Researcher: Here are the two starting sequences, each numbered straight along its chain, so the nanobody's numbers are not those of an antibody scheme.
Target, a HEAT repeat domain-containing protein from Deinococcus, possibly one domain of it: MMTAVHDLLATALSRRVASTDALGALGLLLEAARATQPAGDDGGLADLLPPELARHRLTDTERRKVIAELSRTLRRQRTLNHSLIWALNKSADPVILPVLERALKSEQQDAASEALNGLALFWPDSAAAVEHAAQSGQGDVKAQAQDLLERGRQADNK
Starting nanobody: EVQLVESGGGLVQAGESLRLSCAASGSSFYYATMGWYRQPPGKQREGVAAIESPGFTGYAESVKGRFAISKANAKNTVYLQMNSLRPEDTAVYYCKVDYLLGTYWGQGTQVTVSS

Predicted structure:
Amino acid sequence: MMTAVHDLLATALSRRVASTDALGALGLLLEAARATQPAGDDGGLADLLPPELARHRLTDTERRKVIAELSRTLRRQRTLNHSLIWALNKSADPVILPVLERALKSEQQDAASEALNGLALFWPDSAAAVEHAAQSGQGDVKAQAQDLLERGRQADNK
Amino acid sequence: EVQLVESGGGLVQAGESLRLSCAASGSSFYYATMGWYRQPPGKQREGVAAIESPGFTGYAESVKGRFAISKANAKNTVYLQMNSLRPEDTAVYYCKVDYLLGTYWGQGTQVTVSS
């Protein structure tokens, strides 16, 4: 299967500087794939997408491949790439929960912070992980977890 | 409760600059998408600029090259630097923060650009 999506994925997983922009594009595609309506005005973030993908909707096969390859790559990284975590979060697919929980335990504040953002998508199923970070975490990640816990409890009480 | 406090609006002449600020009170800055929207007189609100949590930025075509969005994590603040202002940039500017559990808007700040 030749597609611009395959080329974008290969670029995103290289070690070049352009891989960060490609991760941004993949995140936008993953987000668009779960929308039932086109996104409204996004403030120009669509510029991250290559022109040939500007209106592309991922097929289920493409979406699963993107998620699988990004997840596999993250599991192999010693230095976690928080932009990769952000891209996975845009899928909102529960299959990413194990890699998010692993990333939350990282000493890298940017990766742990992005993992918390993702875990919020799965509230209340994620509550135990968020509670642990709120009590045993460090620095800004602990503060972020405490804030998410408060907001999640407010949402539950509605 | 998340509260957004906007500042930096005002009256300026065409070609001048303004810097808008939006501080999130009581919240960690690491949350989701932050952005700026504007509502020109008699028109619908439109997106101006956005910044994602890892730092990706985007801009409306009409402001590219003139406006710059940034954030300061230590201050829980997002900024919009507006250079080379034009009368058509006249609008109420709103800060928006998309948390994964909710969306919040600021009260708006007026920017008026005279000829």
């Amino acid at each position: 299967m030749m597609t611009a999506v395959h080329d974008l994925l290969a670029t995103a997983l290289s070690r070049r500087v352009a891989s960060t922009d490609a991760l941004g594009a993949l995140g936008l595609l993953l987000e668009a794939a779960r929308a039932t309506q086109p996104a409204g005005d996004d403030g120009g973030l669509a510029d991250l997408l290559p022109p040939e993908l500007a209106r592309h909707r991922l097929t289920d096969t493409e979406r699963r491949k993107v998620i699988a390859e990004l997840s596999r790559t993250l599991r192999r990284q010693r230095t976690l790439n928080h932009s990769l975590i952000w891209a996975l979060n845009k899928s909102a697919d529960p299959v990413i929960l194990p890699v998010l929980e692993r990333a939350l335990k990282s000493e890298q504040q940017d990766a742990a912070s992005e993992a918390l953002n993702g875990l919020a998508l799965f509230w209340p199923d994620s509550a135990a992980a968020v509670e642990h970070a709120a009590q045993s975490g460090q620095g800004d990640v602990k503060a972020q977890a405490q804030d998410l816990l408060e907001r999640g409890r407010q949402a539950d009480n509605k | 409760e998340v509260q957004l406090v906007e500042s930096g609006g005002g009256l300026v002449q065409a070609g001048e600059s303004l810097r808008l600020s939006c501080a999130a009170s009581g919240s960690s800055f690491y949350y989701a998408t932050m952005g700026w929207y504007r509502q020109p007189p008699g028109k619908q609100r439109e997106g101006v600029a956005a910044i994602e949590s890892p730092g990706f930025t985007g801009y409306a075509e009409s402001v590219k090259g003139r406006f710059a969005i940034s954030k300061a994590n230590a201050k829980n603040t997002v900024y919009l630097q507006m250079n080379s202002l034009r009368p058509e940039d006249t609008a109420v500017y709103y800060c928006k923060v998309d948390y994964l559990l909710g969306t919040y808007w600021g009260q708006g700040t007026q920017v008026t650009v005279s000829s």

Researcher: Where does the nanobody sit?

Modeller: On a mostly helical face of the target. In the nanobody's CDR1, Ser27 hydrogen-bonds to target Arg151 and Tyr30 to Asp140. In CDR2, Glu52 pairs with Lys90 and also contacts Trp86, Ser53 hydrogen-bonds to Glu114, Pro54 lies against Ser83 and Trp86, and Phe56 sits among Thr20, Gly24 and Trp86. Framework Lys64 pairs with Asp47. In CDR3, Leu100 touches Ala120, while Leu101 and Tyr104 meet Arg151. All of this is modelled: structures and binding effects alike are computed, and nothing here was measured in a laboratory.

Researcher: Start with Thr57→Met/Tyr104→Asp, in CDR2 and CDR3. How does that mutant compare?

Modeller: It is predicted to bind about as well as the start, which remains the running best. Residue 57 only grazes target Leu45 with either side chain. Tyr104 gives up its hydrogen bond to Arg151, and Asp104 makes only slight contact there. The opposite charges might have been expected to pair, but the model shows no salt bridge.

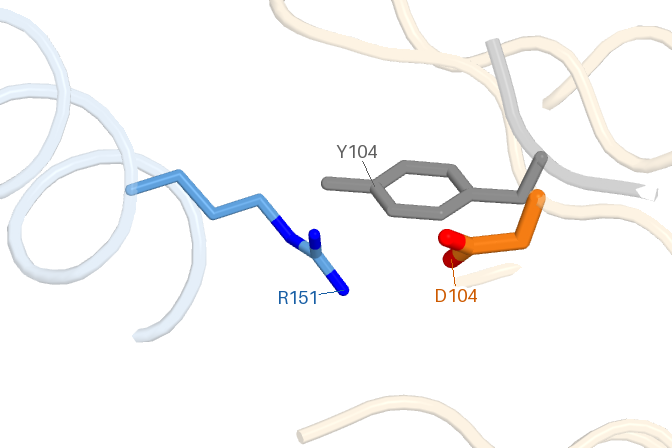
Tyr104→Asp near target Arg151, with the old side chain in gray, the new one in orange and the target's residue in blue. Throughout, dashed lines are the polar contacts of just the one model drawn; the description keeps to bonds found in a majority of the models.

Researcher: Next, Phe56→Tyr/Gly102→Asp, again in CDR2 and CDR3.

Modeller: This mutant is predicted to improve binding by a large margin and becomes the running best. Tyr56 keeps the aromatic contacts of Phe56, extends them to Leu48 and Ser83, and adds hydrogen bonds to Ser83 and to the backbone of Thr20 and Gly24. Gly102 had no steady contact; Asp102 forms a salt bridge with Arg151. A polar group on the ring and a new opposite charge probably both suit the site, but the pair was tested together, so neither can take the credit alone.

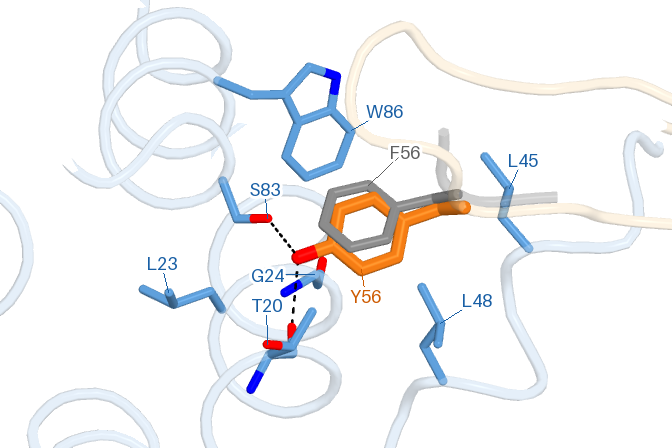
Phe56→Tyr among target residues Thr20, Gly24, Leu48, Ser83 and Trp86.

Researcher: On that background, Ser53→Gly/Asp102→Glu?

Modeller: A large predicted loss; the running best stands. Ser53 loses its hydrogen bond to target Glu114, since glycine has no side chain to make one. Glu102 keeps the negative charge but only rests against Arg151, without the salt bridge. The whole pose also shifts, so the two mutations can't be separated here.

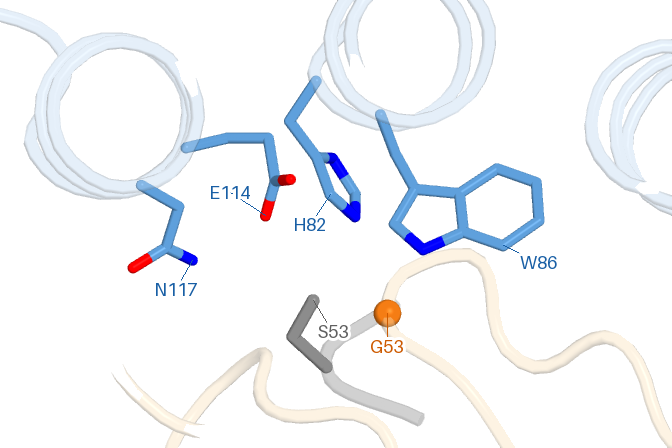
Ser53→Gly near target residues His82, Trp86, Glu114 and Asn117.

Researcher: And Leu101→Arg/Asp102→Gly, side by side in CDR3?

Modeller: It ranks lower than the running best, which is kept. Leu101 had lain against Ala120 and Arg151; Arg101 has only slight contact with Ala120 and Trp123. Gly102 cannot form the salt bridge that Asp102 made with Arg151. The likely reason is that the mutant brings a positive charge towards a positive residue while removing a negative one, though the shares are unknown.

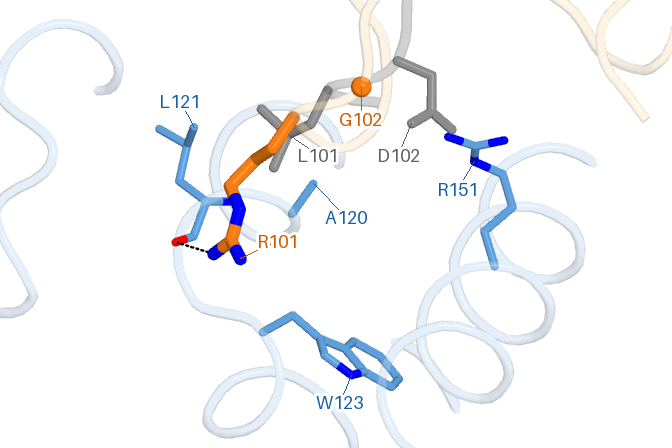
Leu101→Arg/Asp102→Gly near target residues Ala120, Trp123 and Arg151.

Researcher: Now a single mutation in CDR2, Ser53→Ala.

Modeller: It is expected to be a far weaker binder, and the running best is unchanged. Alanine is close to serine in size but lacks the hydroxyl, so the hydrogen bond to target Glu114 goes, leaving faint contact with His82 and Glu114. Because nothing else was changed, this points to the hydroxyl itself as what matters at position 53.

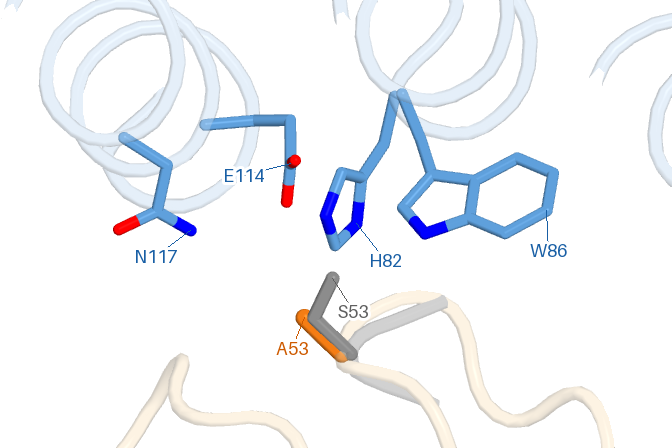
Ser53→Ala near target residues His82, Trp86, Glu114 and Asn117.

Researcher: What about Leu100→Phe/Leu101→Glu in CDR3?

Modeller: Binding is predicted to be greatly impaired, so the running best stays. Leu100 had nestled against Gln144, Asp147 and Leu148; Phe100 turns up against Ala120, Leu148 and Arg151 instead. Leu101 loses its contacts with Ala120 and Arg151, and Glu101 just brushes Ala120. A charged side chain is probably a poor replacement for a greasy one beside alanine, but the part played by Phe100 is unclear.

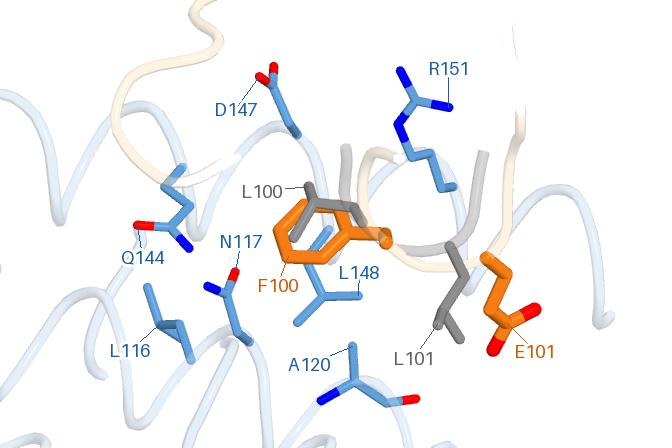
Leu100→Phe/Leu101→Glu near target residues Ala120, Gln144, Asp147, Leu148 and Arg151.

Researcher: Then Leu100→Tyr/Asp102→Gln?

Modeller: Another large predicted loss, and no change to the running best. Tyr100 keeps Leu148 but loses Gln144 and Asp147. Gln102 has no steady contact, whereas Asp102 held Arg151 in a salt bridge. Glutamine is polar but uncharged, which probably explains the lost pairing; how much each mutation costs remains open.

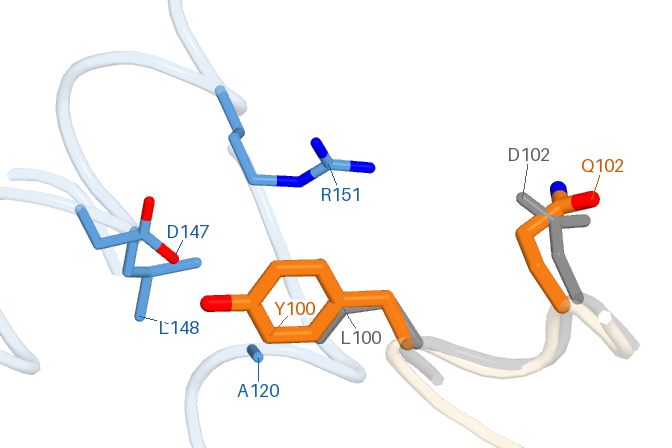
Leu100→Tyr/Asp102→Gln near target residues Asp147, Leu148 and Arg151, with the old binder laid onto the new pose.

Researcher: Back to CDR2: Ser53→Pro/Tyr56→His.

Modeller: This mutant ranks far lower, and the running best holds. Pro53 has several slight contacts but not the hydrogen bond Ser53 made to target Glu114. His56 still bonds to Ser83 and touches Thr20, Gly24 and Trp86, yet loses Leu48 and the bonds to the target's backbone. Lys64 also drops its salt bridge with Asp47. The missing serine hydroxyl probably contributes, as it did with alanine; histidine's share can't be isolated.

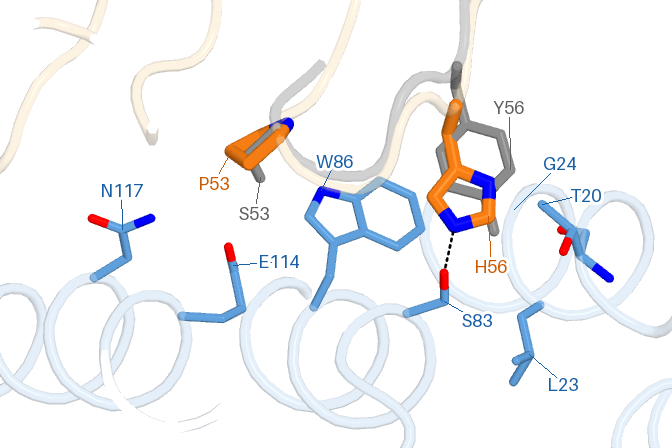
Ser53→Pro/Tyr56→His near target residues Thr20, Gly24, Ser83, Trp86 and Glu114.

Researcher: Thr57→Met on its own?

Modeller: No real change is predicted, and the running best is retained. Both side chains only skim target Leu45. Position 57 probably lies too far out for this swap to matter.

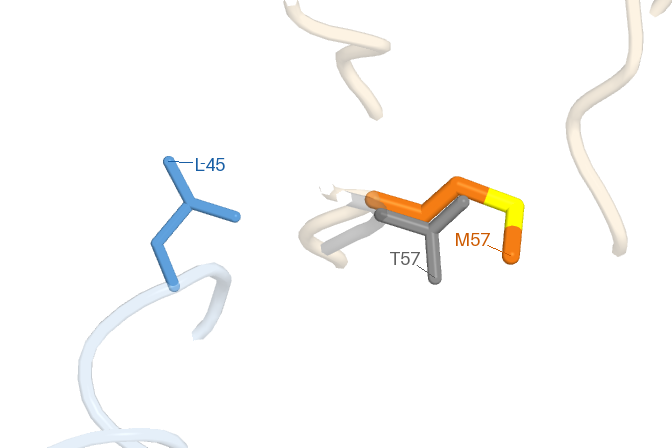
Thr57→Met near target Leu45.

Researcher: In CDR1, how does Ser27→Gly/Tyr31→Met fare?

Modeller: It ranks level with the running best, which is not replaced. Ser27 loses a hydrogen bond to target Asp147, but the backbone of neighbouring Ser28 now makes one to the same residue. Met31 keeps Ser113 and the backbone hydrogen bond to Asn117, and adds His82. Tyr30 gains a bond to Asp110 while Tyr56 loses one to Ser83. These gains and losses may roughly cancel.

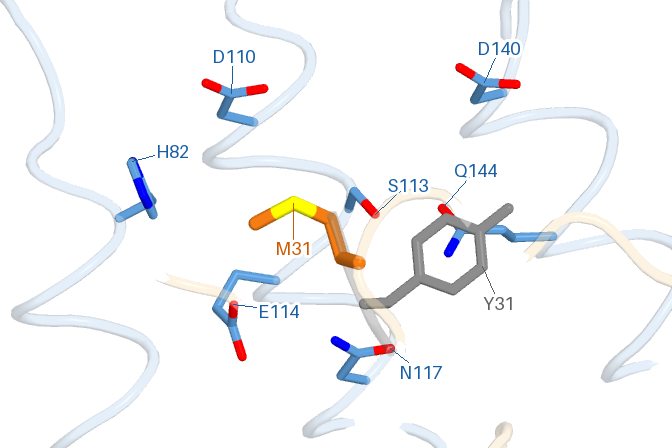
Tyr31→Met near target residues His82, Ser113 and Asn117.

Researcher: Glu52→Asp in CDR2 keeps the charge. Does that mutant hold up?

Modeller: No, a large loss is predicted, and the running best remains. Glu52 pairs with target Lys90, hydrogen-bonds to Trp86 and touches Leu45; Asp52 keeps only contact with Trp86. The pose shifts too, and Tyr56 loses its bonds to the target's backbone. Aspartate is one carbon shorter, so reach probably matters here as well as charge.

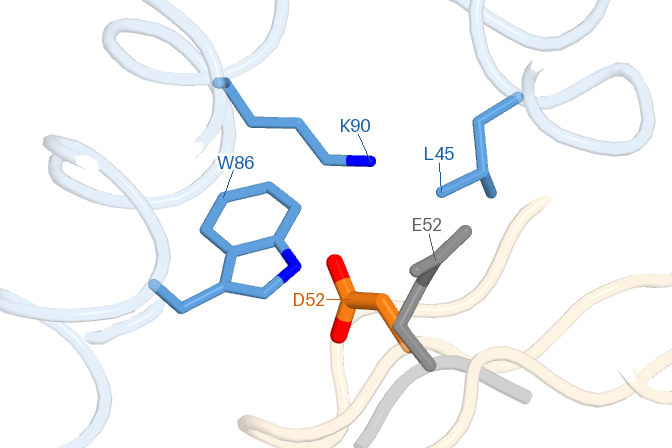
Glu52→Asp near target residues Leu45, Trp86 and Lys90.

Researcher: Tyr30→Trp/Pro54→Asp, spanning CDR1 and CDR2?

Modeller: It is expected to be a much weaker binder, so the running best is kept. In the running best, Tyr30 has no steady contact, while Pro54 rests against His82, Ser83 and Trp86. The mutant's placement on the target is too uncertain to read any contacts from, so the cause can't be assigned to either mutation.

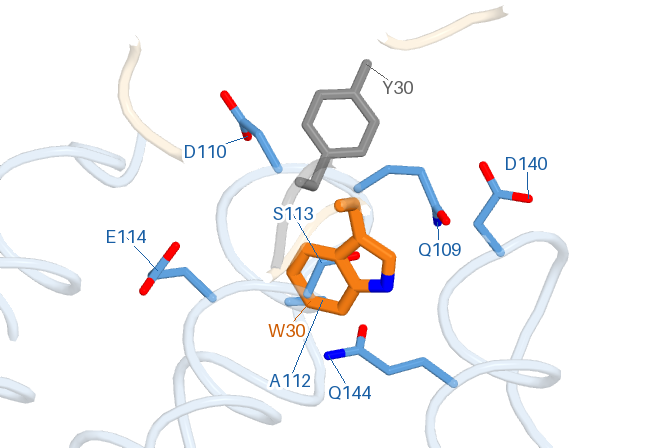
Tyr30→Trp near target residues Asp110, Ser113, Glu114 and Asp140, with the mutant laid onto the earlier design's pose.

Researcher: Ala32→Lys, a single mutation in CDR1?

Modeller: Binding is predicted to improve, and Lys32 is carried forward in a new running best. Ala32 had no steady contact; the longer lysine reaches target Asn117 and lies against it. Tyr31 loses its contact with Ser113 in exchange. The extra reach may help, though one modest contact doesn't fully explain the gain.

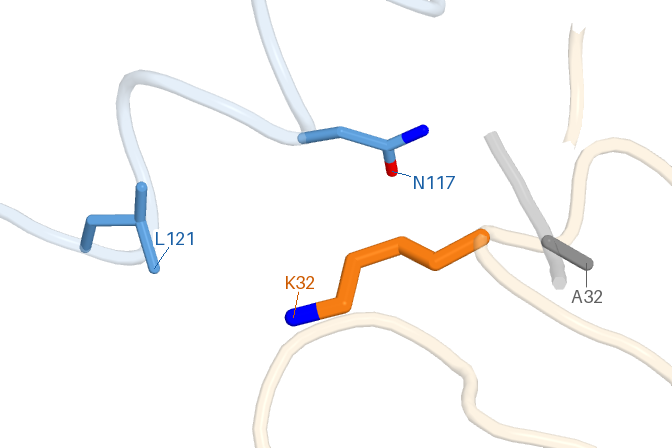
Ala32→Lys near target residues Asn117 and Leu121.

Researcher: With Lys32 in place, Asp98→Leu in CDR3?

Modeller: A predicted loss; the running best stays as it is. Asp98 had no steady contact, and Leu98 only grazes target Asp42. The pose shifts, however: Lys64 loses its salt bridge with Asp47 and Tyr56 loses Leu48, while Leu100 gains Ala120. Those losses fit the lower rank, but why this mutation would cause them isn't clear.

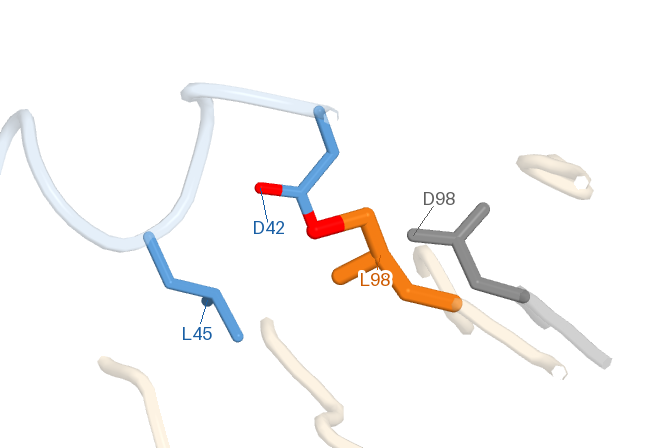
Asp98→Leu near target residues Asp42 and Leu45.

Researcher: And Thr33→Gln/Asp98→Leu, adding a CDR1 mutation to that one?

Modeller: This one is predicted to match the running best, without displacing it. Neither position has steady contact before or after. Gln33 may offset the cost of Leu98, or the difference may lie within the predictions' uncertainty; the contacts don't settle it.

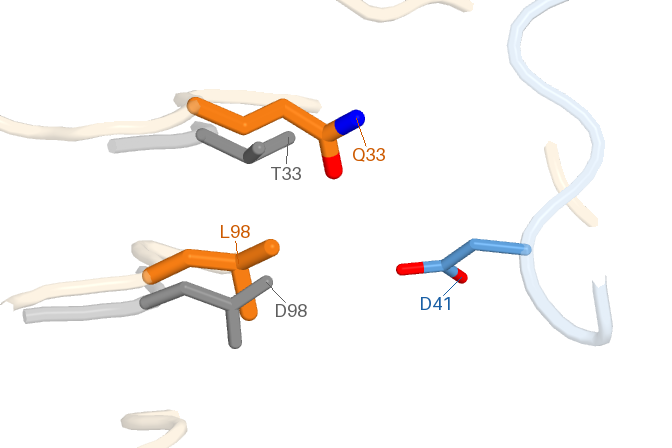
Thr33→Gln/Asp98→Leu near target Asp41.

Researcher: Ser28→Asn/Tyr31→Phe, both in CDR1?

Modeller: It ranks higher, and both mutations enter the running best. Ser28 had only slight contact with target Asp140; at Asn28 the binder's backbone hydrogen-bonds to Gln144. Residue 31 grazes Asn117 as either tyrosine or phenylalanine, so its hydroxyl seems to do little. The new backbone bond may help, but the mutations weren't separated.

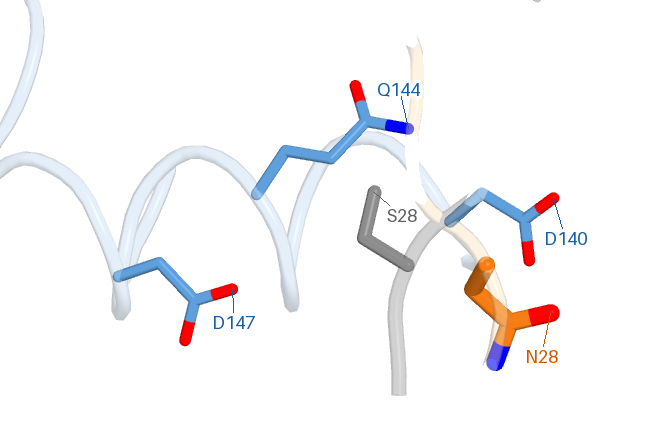
Ser28→Asn near target residues Asp140, Gln144 and Asp147.

Researcher: That was the last mutant. Where does the design end up?

Modeller: The last running best is the overall best, predicted to bind far better than the start. It carries Ser28→Asn, Tyr31→Phe, Ala32→Lys, Phe56→Tyr and Gly102→Asp.
Final nanobody: EVQLVESGGGLVQAGESLRLSCAASGSNFYFKTMGWYRQPPGKQREGVAAIESPGYTGYAESVKGRFAISKANAKNTVYLQMNSLRPEDTAVYYCKVDYLLDTYWGQGTQVTVSS

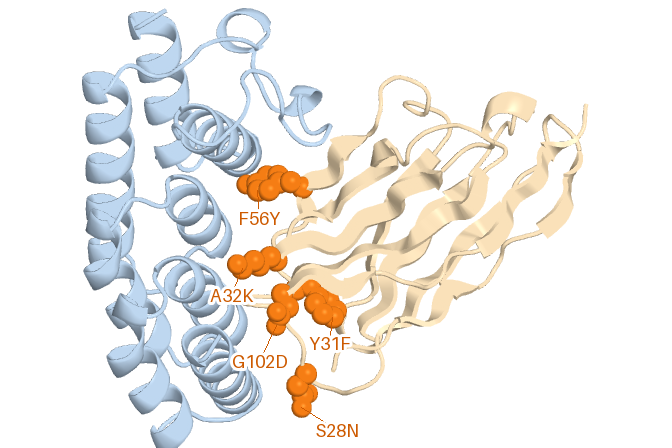
The whole final complex, with the target in pale blue, the binder in pale orange and the side chains that differ from the start as orange spheres.

Researcher: So what does this target want from a binder?

Modeller: The predictions favor a CDR2 anchor first. Position 52 wants glutamate, long enough to reach Lys90 and Trp86; aspartate falls short. Position 53 wants serine's hydroxyl for Glu114: alanine alone costs a lot, and glycine and proline also appear in poor mutants. Position 56 seems to suit tyrosine, aromatic with a polar tip, though it was only tested alongside other mutations.

In CDR3, aspartate at 102 looks best placed to pair with Arg151. Glutamate, glycine and glutamine all appear in losing mutants, but always with a second mutation. Leucines at 100 and 101 look worth keeping, with the same doubt; avoid charged side chains at 101.

In CDR1, lysine at 32 is favored on its own evidence, and asparagine at 28 only together with phenylalanine at 31. Position 57 tolerates change, so it offers little to gain. Leucine at 98 is best avoided, since alone it is predicted to impair binding.